User: A phenylalanine sits amid the largely hydrophobic binding site on my target, the Tyr recombinase domain of Escherichia coli prophage integrase IntF.

Target: KADDCLQKEQLKSWFSAVRSLNNPIASAYLQVLLLTGARREEIASLRWSDVDFKWSSMRIKDKIEGERIIPLTPYVSELLNVLAQSPNSDVNKEGWVFRSNSKSGKIIEPRSAHNRALVLAELPHISLHGLRRSFGTLAEWVEVPTGIVAQIMGHKPSALAEKHYRRRPLDLLRKWHE

Starting minibinder: METISYEEVLKILLEIKEEHLEELEEENPKMSEEEKREERLVAIFIAAAFEMGLLFSMKNNDGILTVDVAKEYIDILKRALRKM

Backbone model:
Amino acid sequence: KADDCLQKEQLKSWFSAVRSLNNPIASAYLQVLLLTGARREEIASLRWSDVDFKWSSMRIKDKIEGERIIPLTPYVSELLNVLAQSPNSDVNKEGWVFRSNSKSGKIIEPRSAHNRALVLAELPHISLHGLRRSFGTLAEWVEVPTGIVAQIMGHKPSALAEKHYRRRPLDLLRKWHE
Amino acid sequence: METISYEEVLKILLEIKEEHLEELEEENPKMSEEEKREERLVAIFIAAAFEMGLLFSMKNNDGILTVDVAKEYIDILKRALRKM
Repeated sequence: KADDCLQKEQLKSWFSAVRSLNNPIASAYLQVLLLTGARREEIASLRWSDVDFKWSSMRIKDKIEGERIIPLTPYVSELLNVLAQSPNSDVNKEGWVFRSNSKSGKIIEPRSAHNRALVLAELPHISLHGLRRSFGTLAEWVEVPTGIVAQIMGHKPSALAEKHYRRRPLDLLRKWHE
Repeated sequence: METISYEEVLKILLEIKEEHLEELEEENPKMSEEEKREERLVAIFIAAAFEMGLLFSMKNNDGILTVDVAKEYIDILKRALRKM
């Protein structure tokens, strides 16, 4: 489990391999998983109506846990803008961000693209869940408060910590190592 | 108390990443264009969780962040990129 996670030293080869994939939708999907920490199905189910380029946010939906709004960071925004400019994109409707020829019309867990990227990068096997785990590990390394990370990733935060952080900005001067 | 907007924070985060890359190029003037692109992608990943946390906190507080708190975040991101 500790080794089902990209290490800092592996990032260059991973990004190089993923960006070289022939399928631009699979390439963007894998990068978004790593860069948001969201669950595989949450990203696969992203619709253009969930992406707000003007206010730099996106809505992440889960049938069971409900929904959350997370930031659309600059690099992820550019990845999605490239997809939105596709000739057959219907960005103003309920179309899927990550389209495919599947029965549902959206990307289905792109196992072959993921595995090919790992081979090209000469990396050991890392699961798709490992990409979400890699985001969480980086968040700990750069000392993002645990409650904030949990909310971003859709984990159930404690009610007390959530109330505290909801009512004021992230306060690193008052943040303690607890 | 002076505050800073969401858009201004995004601009500052971009500037921090560009400054980091400029410093890397100064320290390694013979980097190829491919090596420069790779370093940009690594900087993006290292900053991603931090940017997500900061921007998420701002959106949960009606986009309000004081300049003093923003400076603390900026120092933390700079350390995460190079000086930790």

How do they fit together?

Reply: All structures and outcomes here are computed, with no affinity measurements behind them. The binder's second helix supplies most of the interface. Its Phe45 lies against target Leu11, Phe15, Leu34, Leu35 and Leu138, while its Met52 and Phe56 meet target Pro71 and Ile152.

User: Does Glu7→Ile/Ile46→Tyr/Ala48→Tyr reduce the binder's affinity?

Reply: Yes, predicted affinity falls sharply. Binder Glu7, in the first helix, has no lasting contact. In the second, Ile46 grazes target Lys8, Leu138 and Val142, and Ala48 grazes target Leu35 and Phe135. The variant cannot be placed reliably. Two bulky rings may crowd the interface, but no mutation is tested alone.

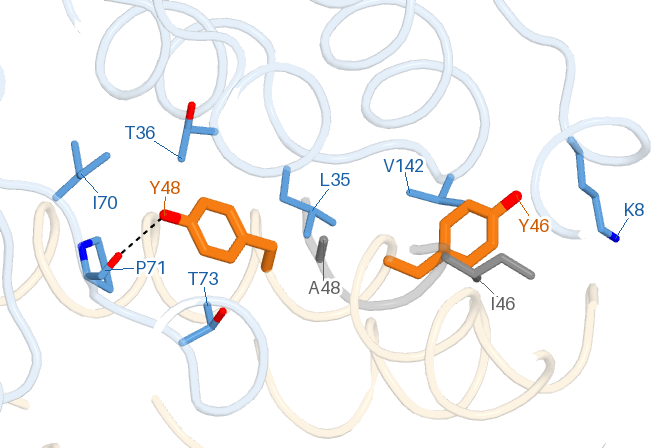
Ala48→Tyr and Ile46→Tyr, with old side chains gray, new ones orange and target residues, including Leu35 and Val142, blue. The close-ups each come from a single predicted structure, whose polar contacts are dashed; the discussion ignores those that don't recur across predictions.

User: What is your best estimate for Phe45→Ile/Ser57→Leu: does it strengthen, weaken or preserve binding?

Reply: It weakens it greatly, by this estimate. Binder Phe45 starts in its hydrophobic pocket, and Ser57, farther along that helix, skims target Ile148. No dependable arrangement emerges afterward. The shorter, branched isoleucine may underfill the pocket, though Leu57 could share the blame.

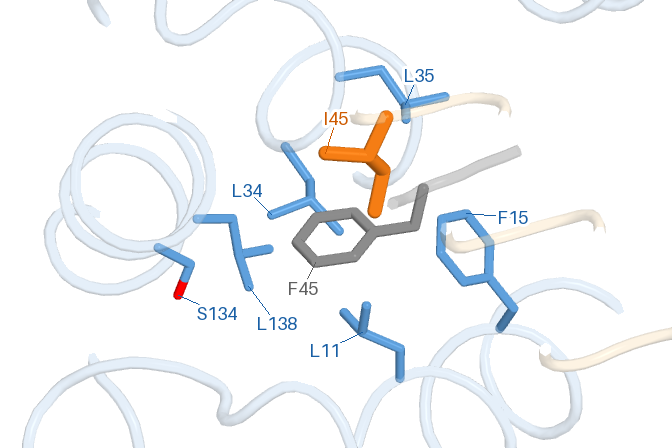
Phe45→Ile among target Leu11, Phe15, Leu34, Leu35 and Leu138.

User: How would binding shift with Tyr6→Leu/Lys59→His?

Reply: It is predicted to weaken, so the start remains the current lead. Binder Tyr6, in the first helix, hydrogen-bonds to the backbone of target Ser56, and Lys59, late in the second, to that of target Trp55. Leucine lacks a hydroxyl and histidine has less reach, so both bonds may be lost, but the variant's placement is too uncertain to tell.

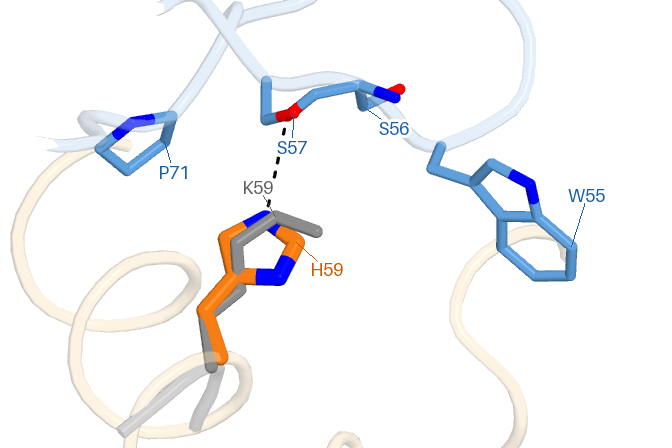
Lys59→His beside target Trp55 and Ser56.

User: Rate Leu41→Asp/Leu55→Tyr as a modification.

Reply: Highly beneficial to predicted binding, and it becomes the current lead. Both sit on the second helix. Binder Leu41 rests against target Phe15, Arg19 and Tyr75; aspartate keeps Phe15 and forms a salt bridge with Arg19. Binder Tyr55 covers target Pro71, as leucine does.

The binder also shifts: its Phe45 trades target Phe15 for Phe135, its Phe50 reaches target Val144, and its Tyr6 leaves target Ser56. A polar partner for Arg19 plausibly helps, although this trial cannot separate the mutations.

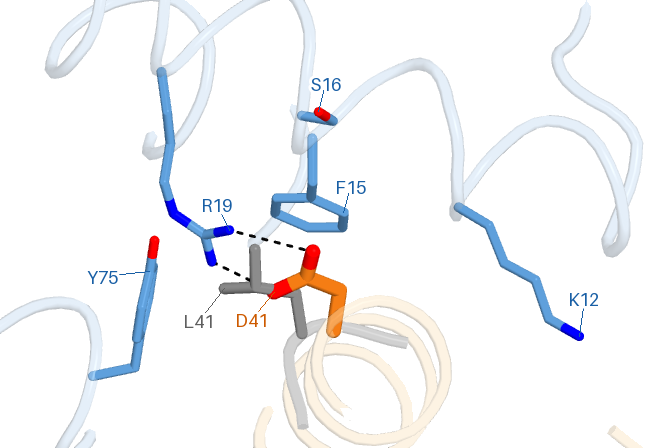
Leu41→Asp near target Phe15, Arg19 and Tyr75.

User: What is the effect of Phe45→Met/Ala49→Ile/Asp62→Gln?

Reply: Negative, as modelled. Binder Met45 touches the same residues as phenylalanine. A turn along, Ile49 adds target Leu138 and Ala139 to alanine's contact with Phe135. In the binder's loop, Gln62 loses aspartate's faint touch on target Arg166. Binder Phe50 and Phe56 also lose target Val144 and Ile148 respectively, so local gains may cost packing elsewhere.

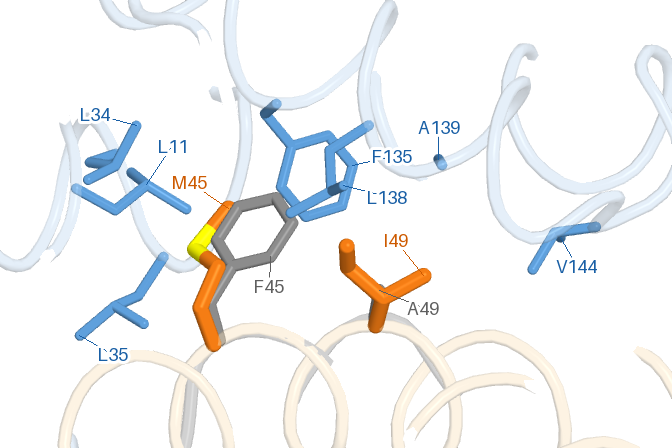
Phe45→Met and Ala49→Ile near target Phe135, Leu138 and Ala139.

User: Does the binder attach better after Asp62→Gly?

Reply: No, it is expected to attach about as before, and the current lead stays. Aspartate only brushes target Arg166 and glycine has no stable partner, suggesting this loop side chain contributes little.

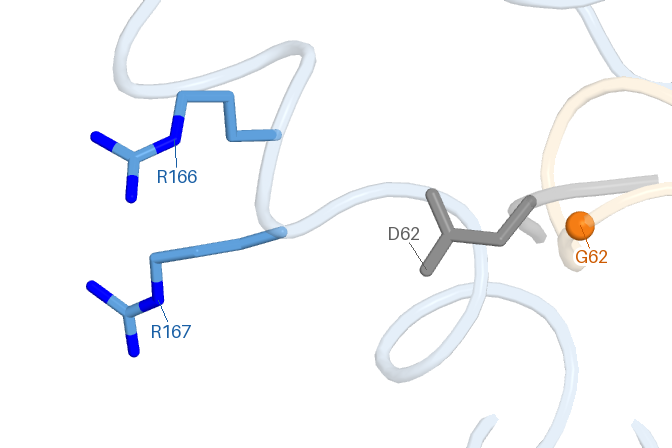
Asp62→Gly near target Arg166 and Arg167.

User: Does Met1→Asp/Asn60→Gln/Lys83→Gln reduce affinity?

Reply: Yes, computed affinity drops steeply. Binder position 1 has no lasting contact either way. At the second helix's end, Asn60 hydrogen-bonds to target Gln151, whereas Gln60 merely rests against Gln151 and Pro169. In the third helix, Lys83 forms a salt bridge with target Glu143, lies against target Trp141 and bonds to its backbone. Gln83 retains only a backbone hydrogen bond to target Lys8. Losses at either position could explain the drop.

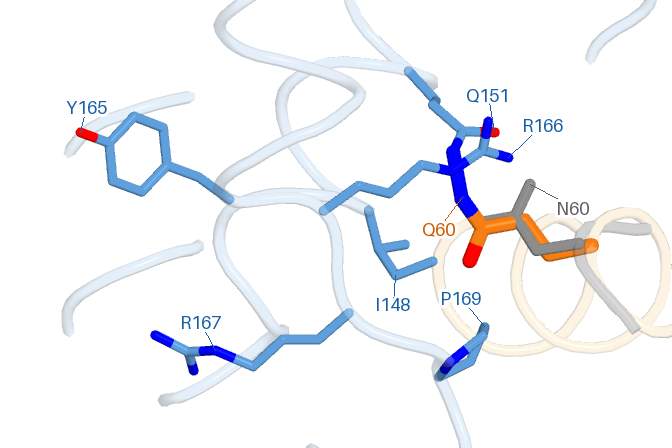
Asn60→Gln near target Gln151, Tyr165 and Pro169.

User: Would you estimate that Asp41→Tyr strengthens, weakens or preserves binding?

Reply: Preserves it, by this estimate, and Asp41 stays. Tyrosine replaces the salt bridge to target Arg19 with a hydrogen bond and lies against target Phe15, Arg19 and Tyr75. A negative charge therefore seems optional when a residue offers both polar bonding and packing.

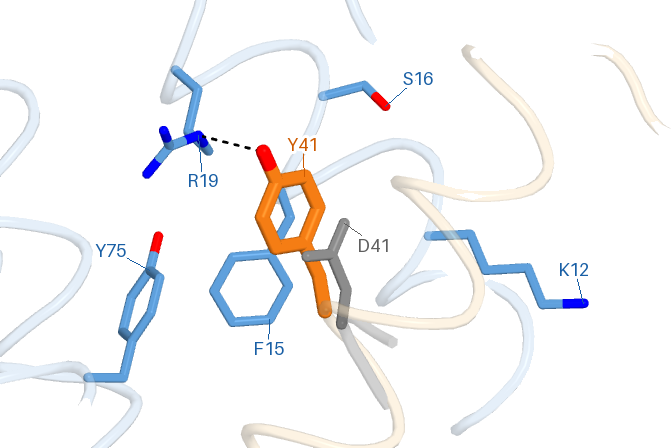
Asp41→Tyr beside target Phe15, Arg19 and Tyr75.

User: How would binding shift if the binder took on Ala49→Val/Asn60→Glu?

Reply: It would likely weaken slightly, the prediction says. Binder Val49 keeps target Phe135 and adds Ala139 and Val144. Binder Glu60 retains the hydrogen bond to target Gln151 and gains a salt bridge with Arg166, but approaches the target's negative Glu162. That repulsion, or extra bulk at position 49, may offset the gains.

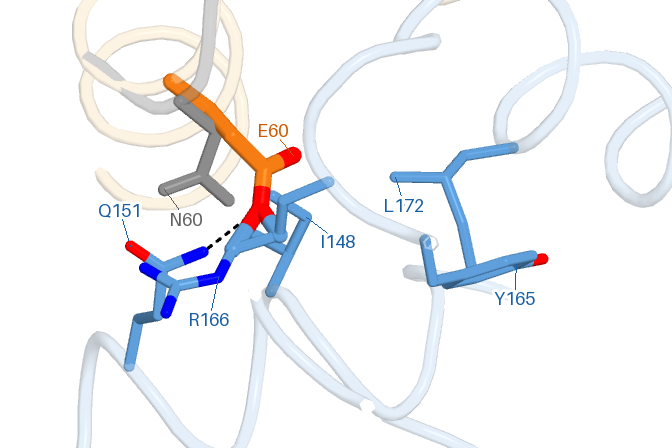
Asn60→Glu near target Gln151 and Arg166.

User: How do you rate Leu10→Lys?

Reply: Beneficial, according to the prediction, and it joins the current lead. Leu10, in the binder's first helix, has no persistent contact at this stage, and lysine only grazes target Ser56. Binder Ala48 gains target Thr73, while binder Glu51 moves from target Pro74 to Pro71. These small changes do not clearly explain the improvement.

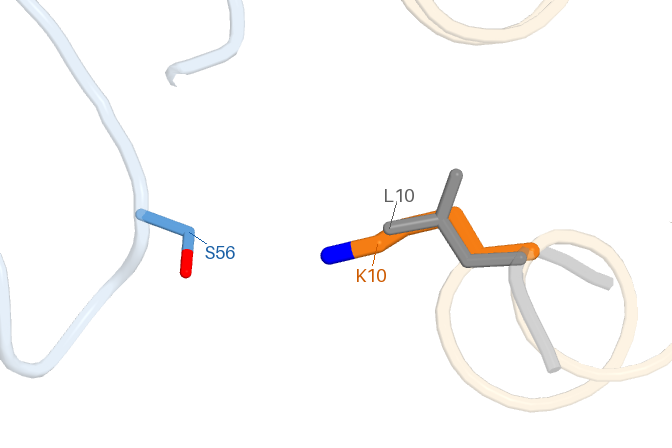
Leu10→Lys near target Ser56.

User: Briefly, what does Ala48→Gly do to binding?

Reply: The computed effect is neutral, so alanine stays. Binder Ala48 sits against target Thr73, which glycine hardly reaches. Its methyl group appears dispensable, or new contacts, such as binder Ile46 with target Val142, compensate.

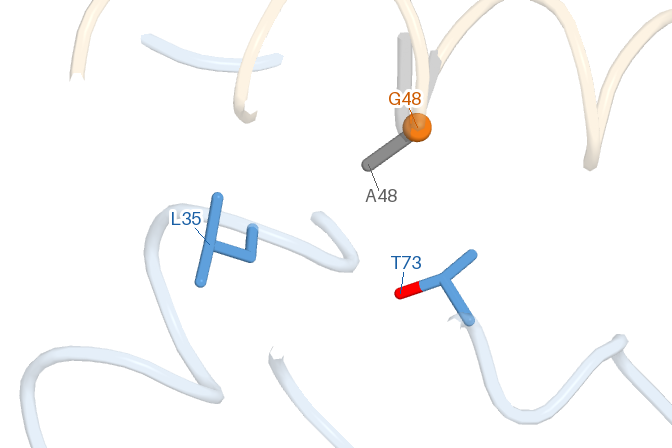
Ala48→Gly beside target Leu35 and Thr73.

User: After Arg37→Glu/Ser57→Tyr, does the binder attach better?

Reply: No, it is predicted to attach less well. On the second helix, Glu37 turns a glancing contact with target Arg19 into a salt bridge. Tyr57 reaches target Pro169 and Leu170, where serine only skims Ile148. However, binder Glu39 and Val42 lose target Lys12, which pairs with binder Glu34 instead, and binder Phe56 loses target Ile148. The new contacts may come at the expense of better ones.

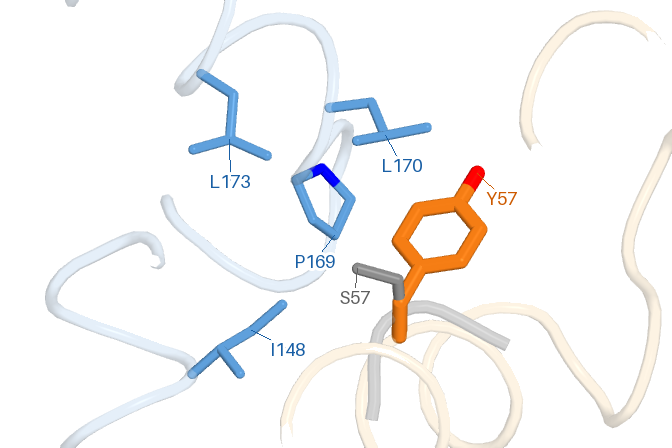
Ser57→Tyr near target Ile148, Pro169 and Leu170.

User: Does Ile44→Gly/Phe50→Val/Asp62→Gly reduce affinity?

Reply: No, it raises predicted affinity slightly and becomes the current lead. On the second helix, Gly44 mostly gives up isoleucine's contact with target Tyr75, and Val50 loosens phenylalanine's hold on target Val142 and Val144. Loop position 62 has no steady partner either way. Meanwhile, binder Glu34 and Glu38 gain hydrogen bonds to target Ser16, and binder Asp41 gains one to target Tyr75. Smaller side chains may let the helix settle differently, but the credit belongs to the set.

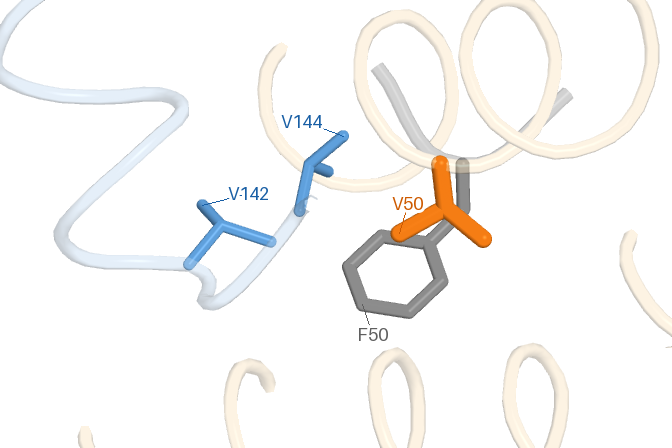
Phe50→Val beside target Val142 and Val144.

User: What is your best estimate for Gly53→Met?

Reply: It weakens binding greatly, by this estimate. Binder Gly53, on the second helix, lies just within reach of target Val144, Ile148 and Ile152. Methionine presses against target Ala139, Val142, Val144 and Ile148, while binder Phe45 loses target Phe135 and binder Glu38 loses its bond to target Ser16. The long side chain probably wedges into a place where the helix needs to lie close.

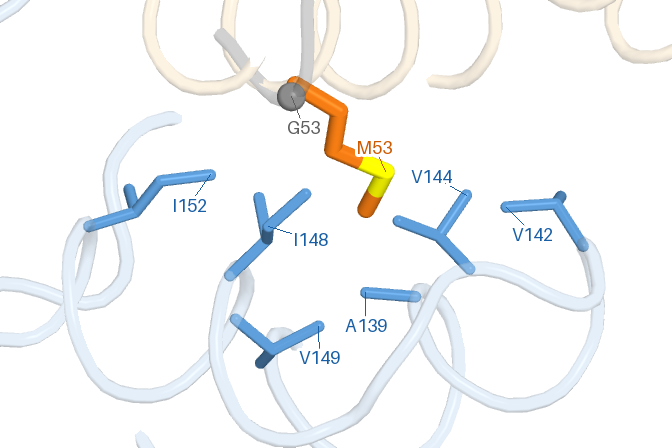
Gly53→Met among target Ala139, Val142, Val144 and Ile148.

User: Which design ranks highest overall, and what does this target want?

Reply: The best carries Leu10→Lys/Leu41→Asp/Ile44→Gly/Phe50→Val/Leu55→Tyr/Asp62→Gly. Its predicted binding is far better than the start's, with a confidently modelled interface.

Sequence: METISYEEVKKILLEIKEEHLEELEEENPKMSEEEKREERDVAGFIAAAVEMGLYFSMKNNGGILTVDVAKEYIDILKRALRKM

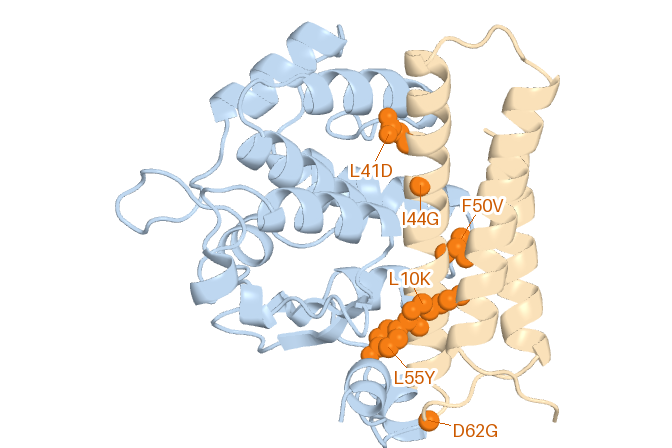
The whole final complex, with the target pale blue, the binder pale orange and side chains differing from the start as orange spheres.

The predictions favor a hydrophobic face on the binder's second helix: Phe45 in the pocket around target Leu35 and Phe135, with Met52, Tyr55 and Phe56 covering the patch around target Pro71 and Ile152. Polar partners flank it, with aspartate or tyrosine at binder position 41 for target Arg19, Glu39 for target Lys12, Asn60 for target Gln151 and Lys83 for target Glu143. Several of these are supported only by contacts or grouped mutations. Lysine is also favored at binder position 10, for unclear reasons.

They favor keeping glycine at binder position 53 and, less certainly, small residues at 48, 49 and 57. Avoid bulk there, since a side chain that touches more of the target can still lower predicted binding.